Engineer: The PDZ domain of human Disks large homolog 1 presents a mixed surface: greasy side chains and exposed backbone, bordered by charges of both signs. How does an antibody Fv complement all that?

The target is: KVVLHRGSTGLGFNIVGGEDGEGIFISFILAGGPADLSGELRKGDRIISVNSVDLRAASHEQAAAALKNAGQAVTIVAQYR

The starting Fv, our first parent sequence, is: VH: EVQLVESGGGLVQPGGSLRLSCAASGFTISTRGMNWVRQAPGKGLEWVSWIISLGDIGYYADSVKGRFTISRDNAKNSLSLQMNSLRDEDTAVYYCARNNFLKRHDVMDVWGQGTTVTVSS VL: DIQMTQSPSSVSASVGDRVTITCRASQGISDDLAWYQQKPGKAPKFLIYAASSRASGVPSRFSGSGSGTDFTLTISSLQPEDFATYYCLQQYSVPLTFGGGTKVEIK

Computed backbone of the complex, before any changes:
């Protein structure tokens, strides 16, 4: 569980997955961005929830919308993979 | 089959503008990072821009920041590069490339065949 | 910015030769290194990712190695279709940067 604050570059990570319910995974972490500075997120981690919204079976669009709509302080539950 | 087809290249004068398009098929463009990479005549590859899928945030090479804008139209499944204030050094073949996520790595796995931009007085 | 120094800039070789190409990153990039093959007039072709993993359909004579700053692409027995220019790419940080390329030519 980690709380990120949006900066000028957003949350500082990108996602992939969500095509067949396989999960949403972190694909890239921007050096110096919020995700990187937290030290708690890694490429390949599975995103379980965003602000308590369950993303385990989410589509890519659902996950992107959840992250877009999560506000300035975003609570992410991720699983090491 | 996954395919990318670039278009919109041509001859333009310095200071002019040009909009490149990349039509994607065989995958949904909104689910992937997308790149523009260029190659000047007789030169190597130079990364130009990358748009990530989360939030459609664009990153740019220093040589094009402020002049080029990457964007995509998810309804048309296409990628665009708006190029303003063009310079002689922007002359190149421009490729679009799709990112894929393989063994925890984001990689440019599919490339189009390129569209040629010539900036000449 | 991370500079990728690729060497040699060109190599002349015969069919059957072992060819080794190196890339050096100006700072650590873990294994976020890919290799691409490009023939004249064609788009680059995806060859190696994660420093050492072959892309689907890439012959086993291509191998990659390295981690951190020093990376190598090896063609164990050069074939006629391997005469091309090879580029490394780091995707560890923005801006993404290619090496300068290595042209493999027929001797």
């Amino acid at each position: 569980k980690v709380v990120l604050h949006r900066g000028s570059t957003g949350l500082g990570f990108n996602i992939v997955g969500g095509e067949d319910g396989e999960g949403i995974f972190i694909s890239f972490i921007l050096a110096g961005g919020p995700a990187d500075l937290s030290g708690e997120l890694r490429k390949g981690d599975r995103i379980i929830s965003v602000n308590s919204v369950d993303l385990r079976a989410a589509s890519h669009e659902q996950a992107a919308a959840a992250l877009k709509n999560a506000g300035q302080a975003v609570t992410i539950v991720a699983q090491y993979r | 089959e996954v395919q990318l087809v670039e278009s919109g290249g041509g001859l333009v004068q310095p200071g002019g503008s040009l909009r490149l398009s990349c039509a994607a098929s065989g995958f949904t463009i909104s689910t992937r990072g997308m790149n523009w990479v260029r190659q000047a005549p007789g030169k190597g590859l130079e990364w130009v821009s990358w748009i990530i899928s989360l939030g459609d945030i664009g990153y740019y090479a220093d040589s094009v920041k402020g002049r080029f804008t990457i964007s995509r139209d998810n309804a048309k499944n296409s990628l665009s590069l708006q190029m303003n204030s063009l310079r002689d050094e922007d002359t190149a073949v421009y490729y679009c490339a799709r990112n894929n996520f393989l063994k925890r790595h984001d990689v440019m796995d599919v490339w189009g065949q390129g569209t040629t931009v010539t900036v000449s007085s | 910015d991370i500079q990728m120094t690729q060497s040699p800039s060109s190599v002349s070789a015969s069919v059957g030769d072992r060819v080794t190409i190196t890339c050096r990153a100006s700072q650590g990039i873990s294994d976020d290194l890919a290799w691409y093959q490009q023939k004249p007039g064609k788009a680059p072709k995806f060859l190696i990712y994660a420093a050492s993993s072959r892309a689907s359909g890439v012959p086993s004579r291509f191998s990659g190695s390295g981690s951190g700053t020093d990376f190598t692409l090896t063609i164990s027995s050069l074939q006629p279709e391997d005469f091309a220019t090879y580029y490394c790419l780091q995707q560890y940080s923005v801006p993404l940067t290619f090496g300068g390329g290595t042209k493999v030519e027929i001797k």

Analyst: Every structure and binding effect here is computed, not measured. Numbering is sequential along each chain, not by antibody convention. Binder residues are marked heavy or light; the rest are the target's.

Engineer: Say we change heavy arginine 32 to lysine, serine 53 to threonine and leucine 54 to isoleucine. The arginine pairs with Glu19, the serine hydrogen-bonds to Asn14, Ile15 and His60, and the leucine nestles among Phe13, Asn14, Ile15, Ala64 and Leu67. Gain, loss or no real change?

Analyst: No real change is predicted, so the parent stays. The pose shifts, the salt bridge disappears, and heavy Thr53 and Ile54 reach fewer partners. New packing elsewhere may compensate.

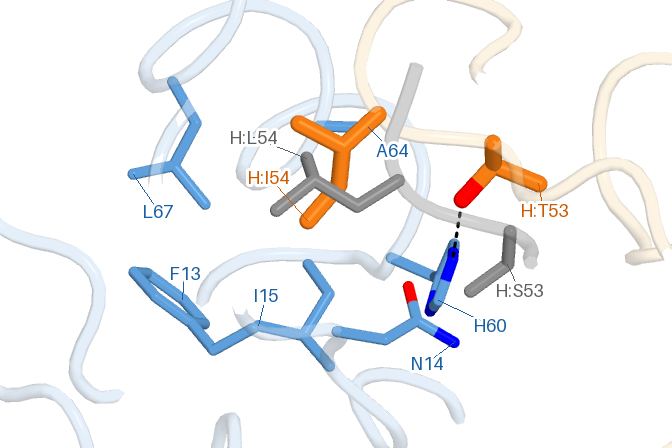
Heavy leucine 54 to isoleucine and serine 53 to threonine, old side chains gray and new orange, with target Asn14, Ile15, His60 and Leu67 in blue. The close-ups each come from a single predicted structure, whose polar contacts are dashed; only those that persist from model to model count as bonds in the text.

Engineer: Heavy Asp106 grazes Ser27 and Phe28. Does changing aspartate 106 to threonine weaken binding?

Analyst: Yes, slightly, in the prediction. Threonine bonds to the Ser27 backbone, but hydrogen bonds to His60 and Lys43 vanish elsewhere, perhaps outweighing that.

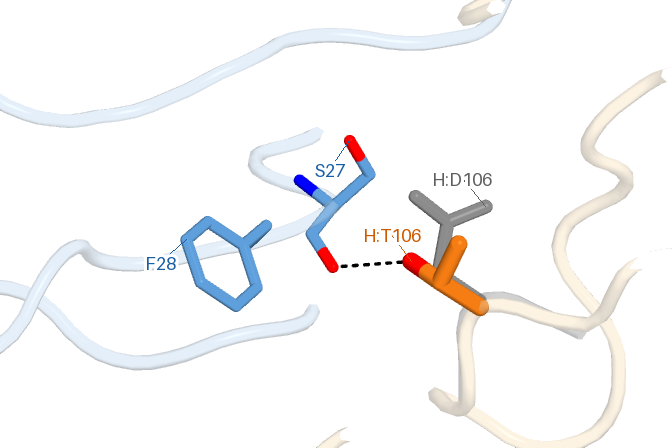
Heavy aspartate 106 to threonine beside target Ser27 and Phe28.

Engineer: Heavy Thr31 contacts Glu19 and His60, heavy Trp50 rests on Phe28, and heavy Tyr59 on Leu30. Claim: threonine 31 to histidine, tryptophan 50 to phenylalanine and tyrosine 59 to isoleucine together improve binding. Agree?

Analyst: Disagree; predicted binding is worse. Histidine adds a hydrogen bond to Glu61, but heavy Arg32 loses its salt bridge and heavy Ser53 its bonds to Ile15 and His60. Those losses may be responsible, though no substitution is isolated.

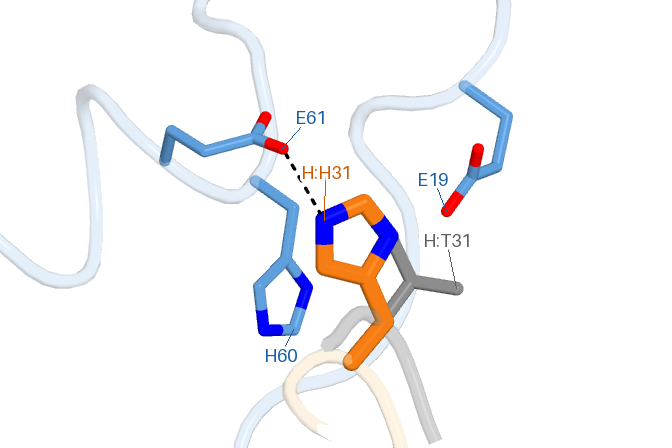
Heavy threonine 31 to histidine near target Glu19, His60 and Glu61.

Engineer: Heavy Arg104 bonds to the backbones of Lys43 and Arg81 and lies against Gly44. Take arginine 104 to glycine: gain, loss or neither?

Analyst: A predicted loss, with no reliable pose to inspect. Glycine has no side chain to donate those hydrogen bonds, which probably matters.

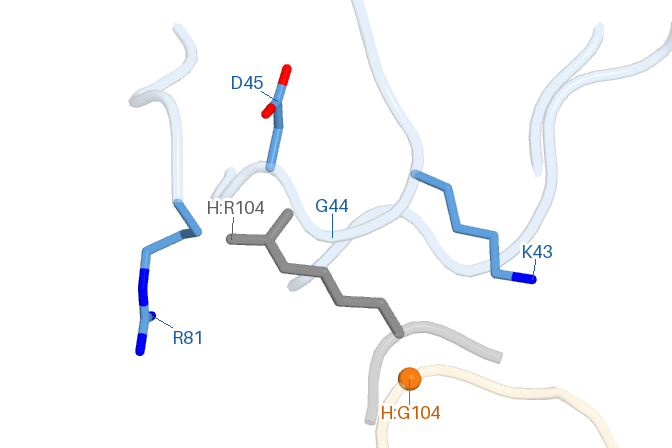
Heavy arginine 104 to glycine with target Lys43, Gly44, Asp45 and Arg81.

Engineer: Is binding weaker with heavy serine 53 to tyrosine, heavy arginine 104 to leucine and light tyrosine 92 to isoleucine? The serine and arginine bond to target backbone; light Tyr92 skims Phe28.

Analyst: Yes, it is predicted to be far weaker. The pose is uncertain, so disrupted hydrogen bonding is only a plausible explanation.

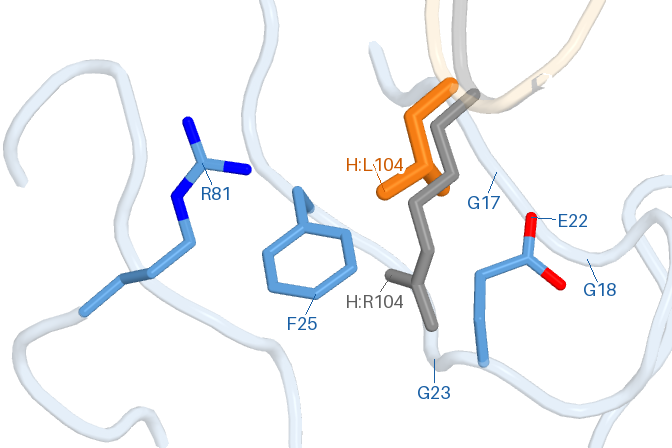
Heavy arginine 104 to leucine, the old binder overlaid on the new pose, near target Glu22, Phe25 and Arg81.

Engineer: Claim: heavy threonine 31 to arginine, isoleucine 52 to threonine and serine 53 to threonine beat the parent sequence. Currently the first position touches Glu19 and His60, the second Asn14, and the third Asn14, Ile15 and His60. Agree?

Analyst: Agree; this variant is predicted to bind better and becomes the parent. Heavy Arg31 forms a salt bridge with Glu61, heavy Thr52 still meets Asn14, and heavy Thr53 keeps the Asn14 and Ile15 bonds while leaning on His60. The charge pair may help, but the credit belongs to the set.

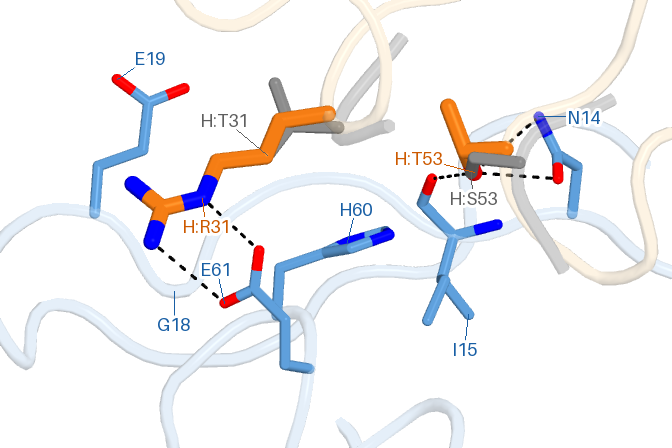
Heavy serine 53 to threonine and threonine 31 to arginine with target Asn14, Ile15, Glu19, His60 and Glu61.

Engineer: Heavy Asp106 now just brushes Ser27. Say we change aspartate 106 to glutamate. Gain, loss or no change?

Analyst: A computed gain, carried forward. Glutamate hydrogen-bonds to Asn14 and Ser27. Its extra methylene probably brings the same charge within reach of partners that the shorter aspartate and threonine serve less well.

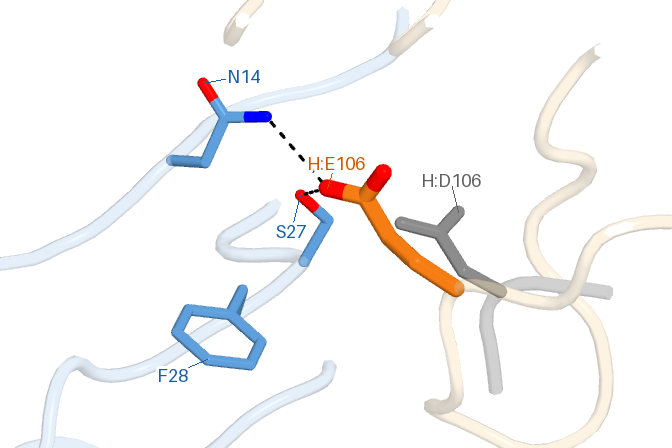
Heavy aspartate 106 to glutamate beside target Asn14, Ser27 and Phe28.

Engineer: Heavy His105 hardly reaches Lys43. Would histidine 105 to arginine make a weaker binder?

Analyst: Not weaker; stronger, by prediction, and it joins the parent sequence. The arginine only grazes Ser27 and Lys43, but heavy Arg104 gains a salt bridge with Asp45 and heavy Phe101 meets Phe25. The benefit may be indirect, through loop positioning.

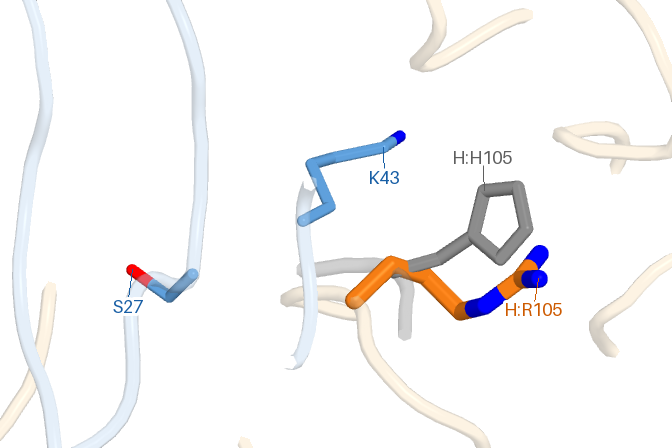
Heavy histidine 105 to arginine near target Ser27 and Lys43.

Engineer: Claim: heavy arginine 31 to lysine, threonine 53 to tyrosine and arginine 104 to tyrosine improve binding. The arginines pair with Glu61 and Asp45, and the threonine bonds to Asn14 and Ile15. Agree?

Analyst: Disagree; modelled binding is far worse. Heavy Lys31 makes only glancing contact, heavy Tyr53 bonds to Ile15 and Val16 but abandons Asn14, and heavy Tyr104 offers only packing. Losing both salt bridges likely contributes.

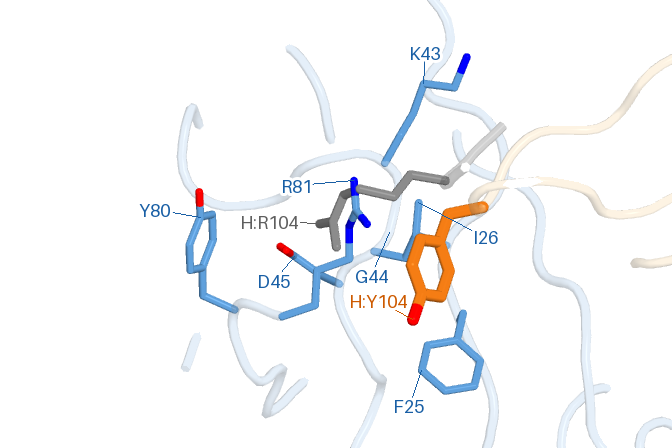
Heavy arginine 104 to tyrosine among target Phe25, Gly44, Asp45 and Arg81.

Engineer: Heavy Leu54 sits among Phe13, Ile15, Ala64 and Leu67. With leucine 54 to tyrosine, gain, loss or neither?

Analyst: A predicted loss. Tyrosine hydrogen-bonds to Arg6 but gives up Phe13 and Ala64. This greasy pocket seems to suit leucine better than a long ring with a polar tip.

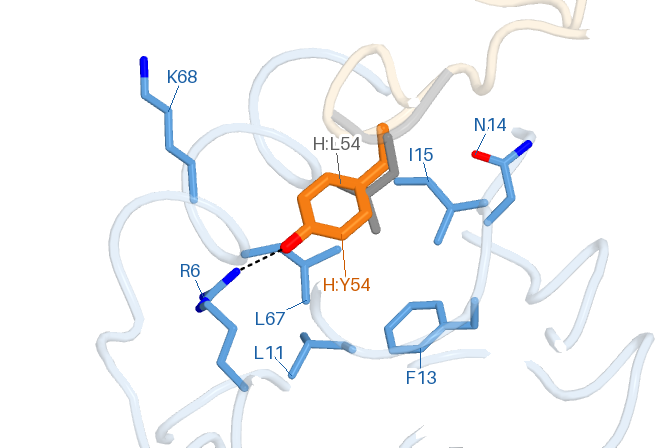
Heavy leucine 54 to tyrosine with target Arg6, Phe13, Ile15 and Leu67.

Engineer: Heavy Asn100 has no lasting target contact. Does asparagine 100 to glutamine weaken binding?

Analyst: Not weaker, just about equivalent in the prediction, so the parent stays. Glutamine finds no steady partner either, which presumably explains it.

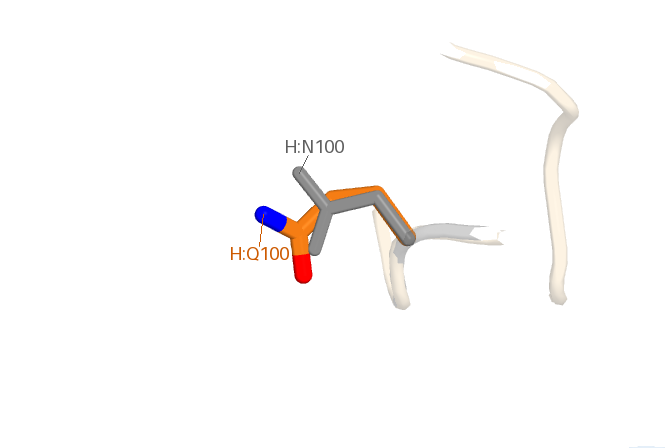
Heavy asparagine 100 to glutamine, with no target residue close enough to draw.

Engineer: Heavy Thr52 rests against Asn14. Claim: threonine 52 to asparagine makes a better binder. Agree?

Analyst: Disagree; it is predicted to bind far worse, and there is no trustworthy pose to show why. Isoleucine and threonine both branch at the beta carbon, so that shape may matter here.

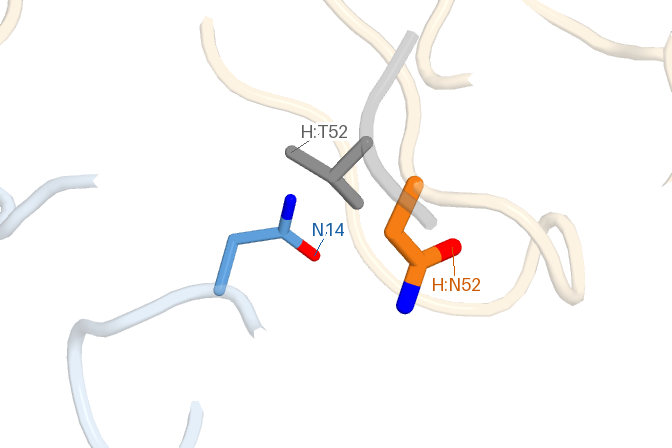
Heavy threonine 52 to asparagine beside target Asn14.

Engineer: Say we combine heavy arginine 31 to aspartate, threonine 52 to serine and leucine 54 to methionine, at the contacts with Glu61, Asn14 and the greasy pocket respectively. Gain, loss or neither?

Analyst: A large predicted loss, with the binder's placement unresolved. Aspartate could repel Glu19 and Glu61, but any of the substitutions might contribute.

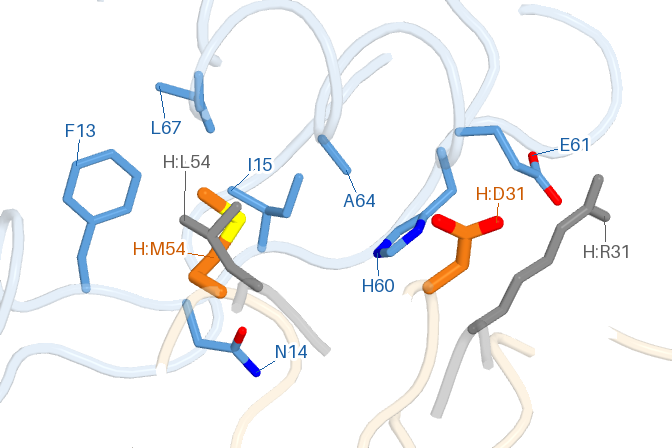
Heavy leucine 54 to methionine and arginine 31 to aspartate near target Phe13, Ile15, Glu61 and Leu67.

Engineer: Would heavy arginine 31 to threonine, leucine 54 to phenylalanine and arginine 104 to leucine weaken binding? The originals engage Glu61, the pocket and the Asp45 region.

Analyst: Yes, computed binding is much weaker. Phenylalanine still occupies the pocket and threonine bonds to Glu19, but heavy Leu104 keeps only Gly44. The missing salt bridges and backbone bonds are likely costs.

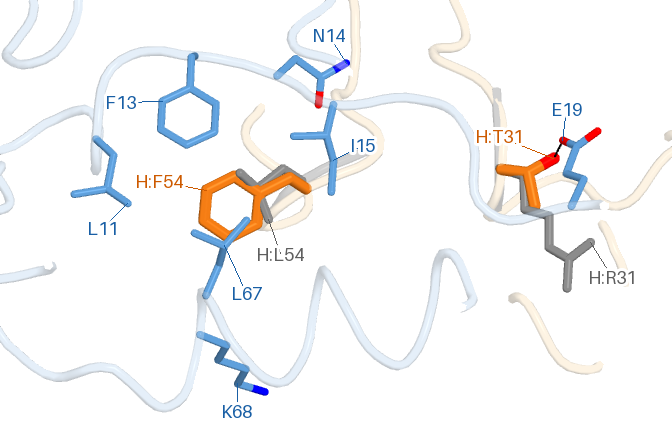
Heavy leucine 54 to phenylalanine and arginine 31 to threonine with target Leu11, Phe13, Glu19 and Leu67.

Engineer: Heavy Tyr59 lies on Leu30, heavy Arg104 holds Asp45 and nearby backbone, and light Val94 skims Phe28 and Leu30. Claim: tyrosine 59 to phenylalanine, arginine 104 to tyrosine and valine 94 to phenylalanine beat the parent sequence. Agree?

Analyst: Disagree; this variant is expected to bind far worse. Both phenylalanines reach Phe28, and the tyrosine rests on Gly44 and Arg81, but the added packing apparently cannot replace arginine's polar bonds.

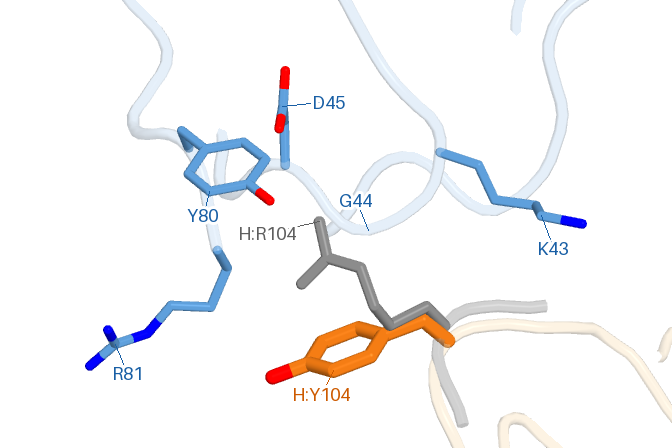
Heavy arginine 104 to tyrosine near target Lys43, Gly44, Asp45 and Arg81.

Engineer: Which design comes out best?

Analyst: The one with heavy Arg31, Thr52, Thr53, Arg105 and Glu106. It is predicted to bind far better than the start, with a confidently modelled interface.

Its sequence is: VH: EVQLVESGGGLVQPGGSLRLSCAASGFTISRRGMNWVRQAPGKGLEWVSWITTLGDIGYYADSVKGRFTISRDNAKNSLSLQMNSLRDEDTAVYYCARNNFLKRREVMDVWGQGTTVTVSS VL: DIQMTQSPSSVSASVGDRVTITCRASQGISDDLAWYQQKPGKAPKFLIYAASSRASGVPSRFSGSGSGTDFTLTISSLQPEDFATYYCLQQYSVPLTFGGGTKVEIK

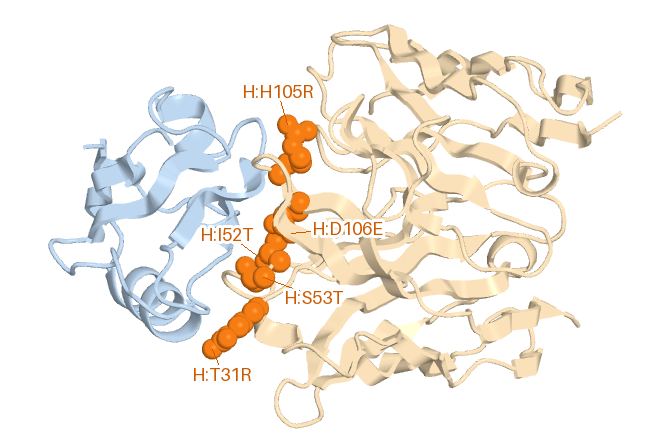
The whole final complex, target pale blue and binder pale orange, with side chains that differ from the start as orange spheres.

Engineer: So what does this target want?

Analyst: The predictions favor heavy Leu54 in the hydrophobic pocket, a beta-branched residue at heavy 52, and a small hydroxyl side chain at heavy 53 against Asn14 and Ile15. Heavy 106 does best with glutamate's reach, and arginine at heavy 105 seems to help indirectly. Around these, complementary charges pair heavy Arg31 with Glu61, heavy Arg32 with Glu19, light Asp32 with Lys43, and heavy Arg104 with Asp45, while heavy Trp50, Tyr59 and Phe101 supply aromatic packing.

They argue against replacing heavy Arg104, against asparagine at heavy 52 and against tyrosine at heavy 54. Tyrosine at heavy 53 and aspartate at heavy 31 also look unfavorable, though each appears only alongside other substitutions.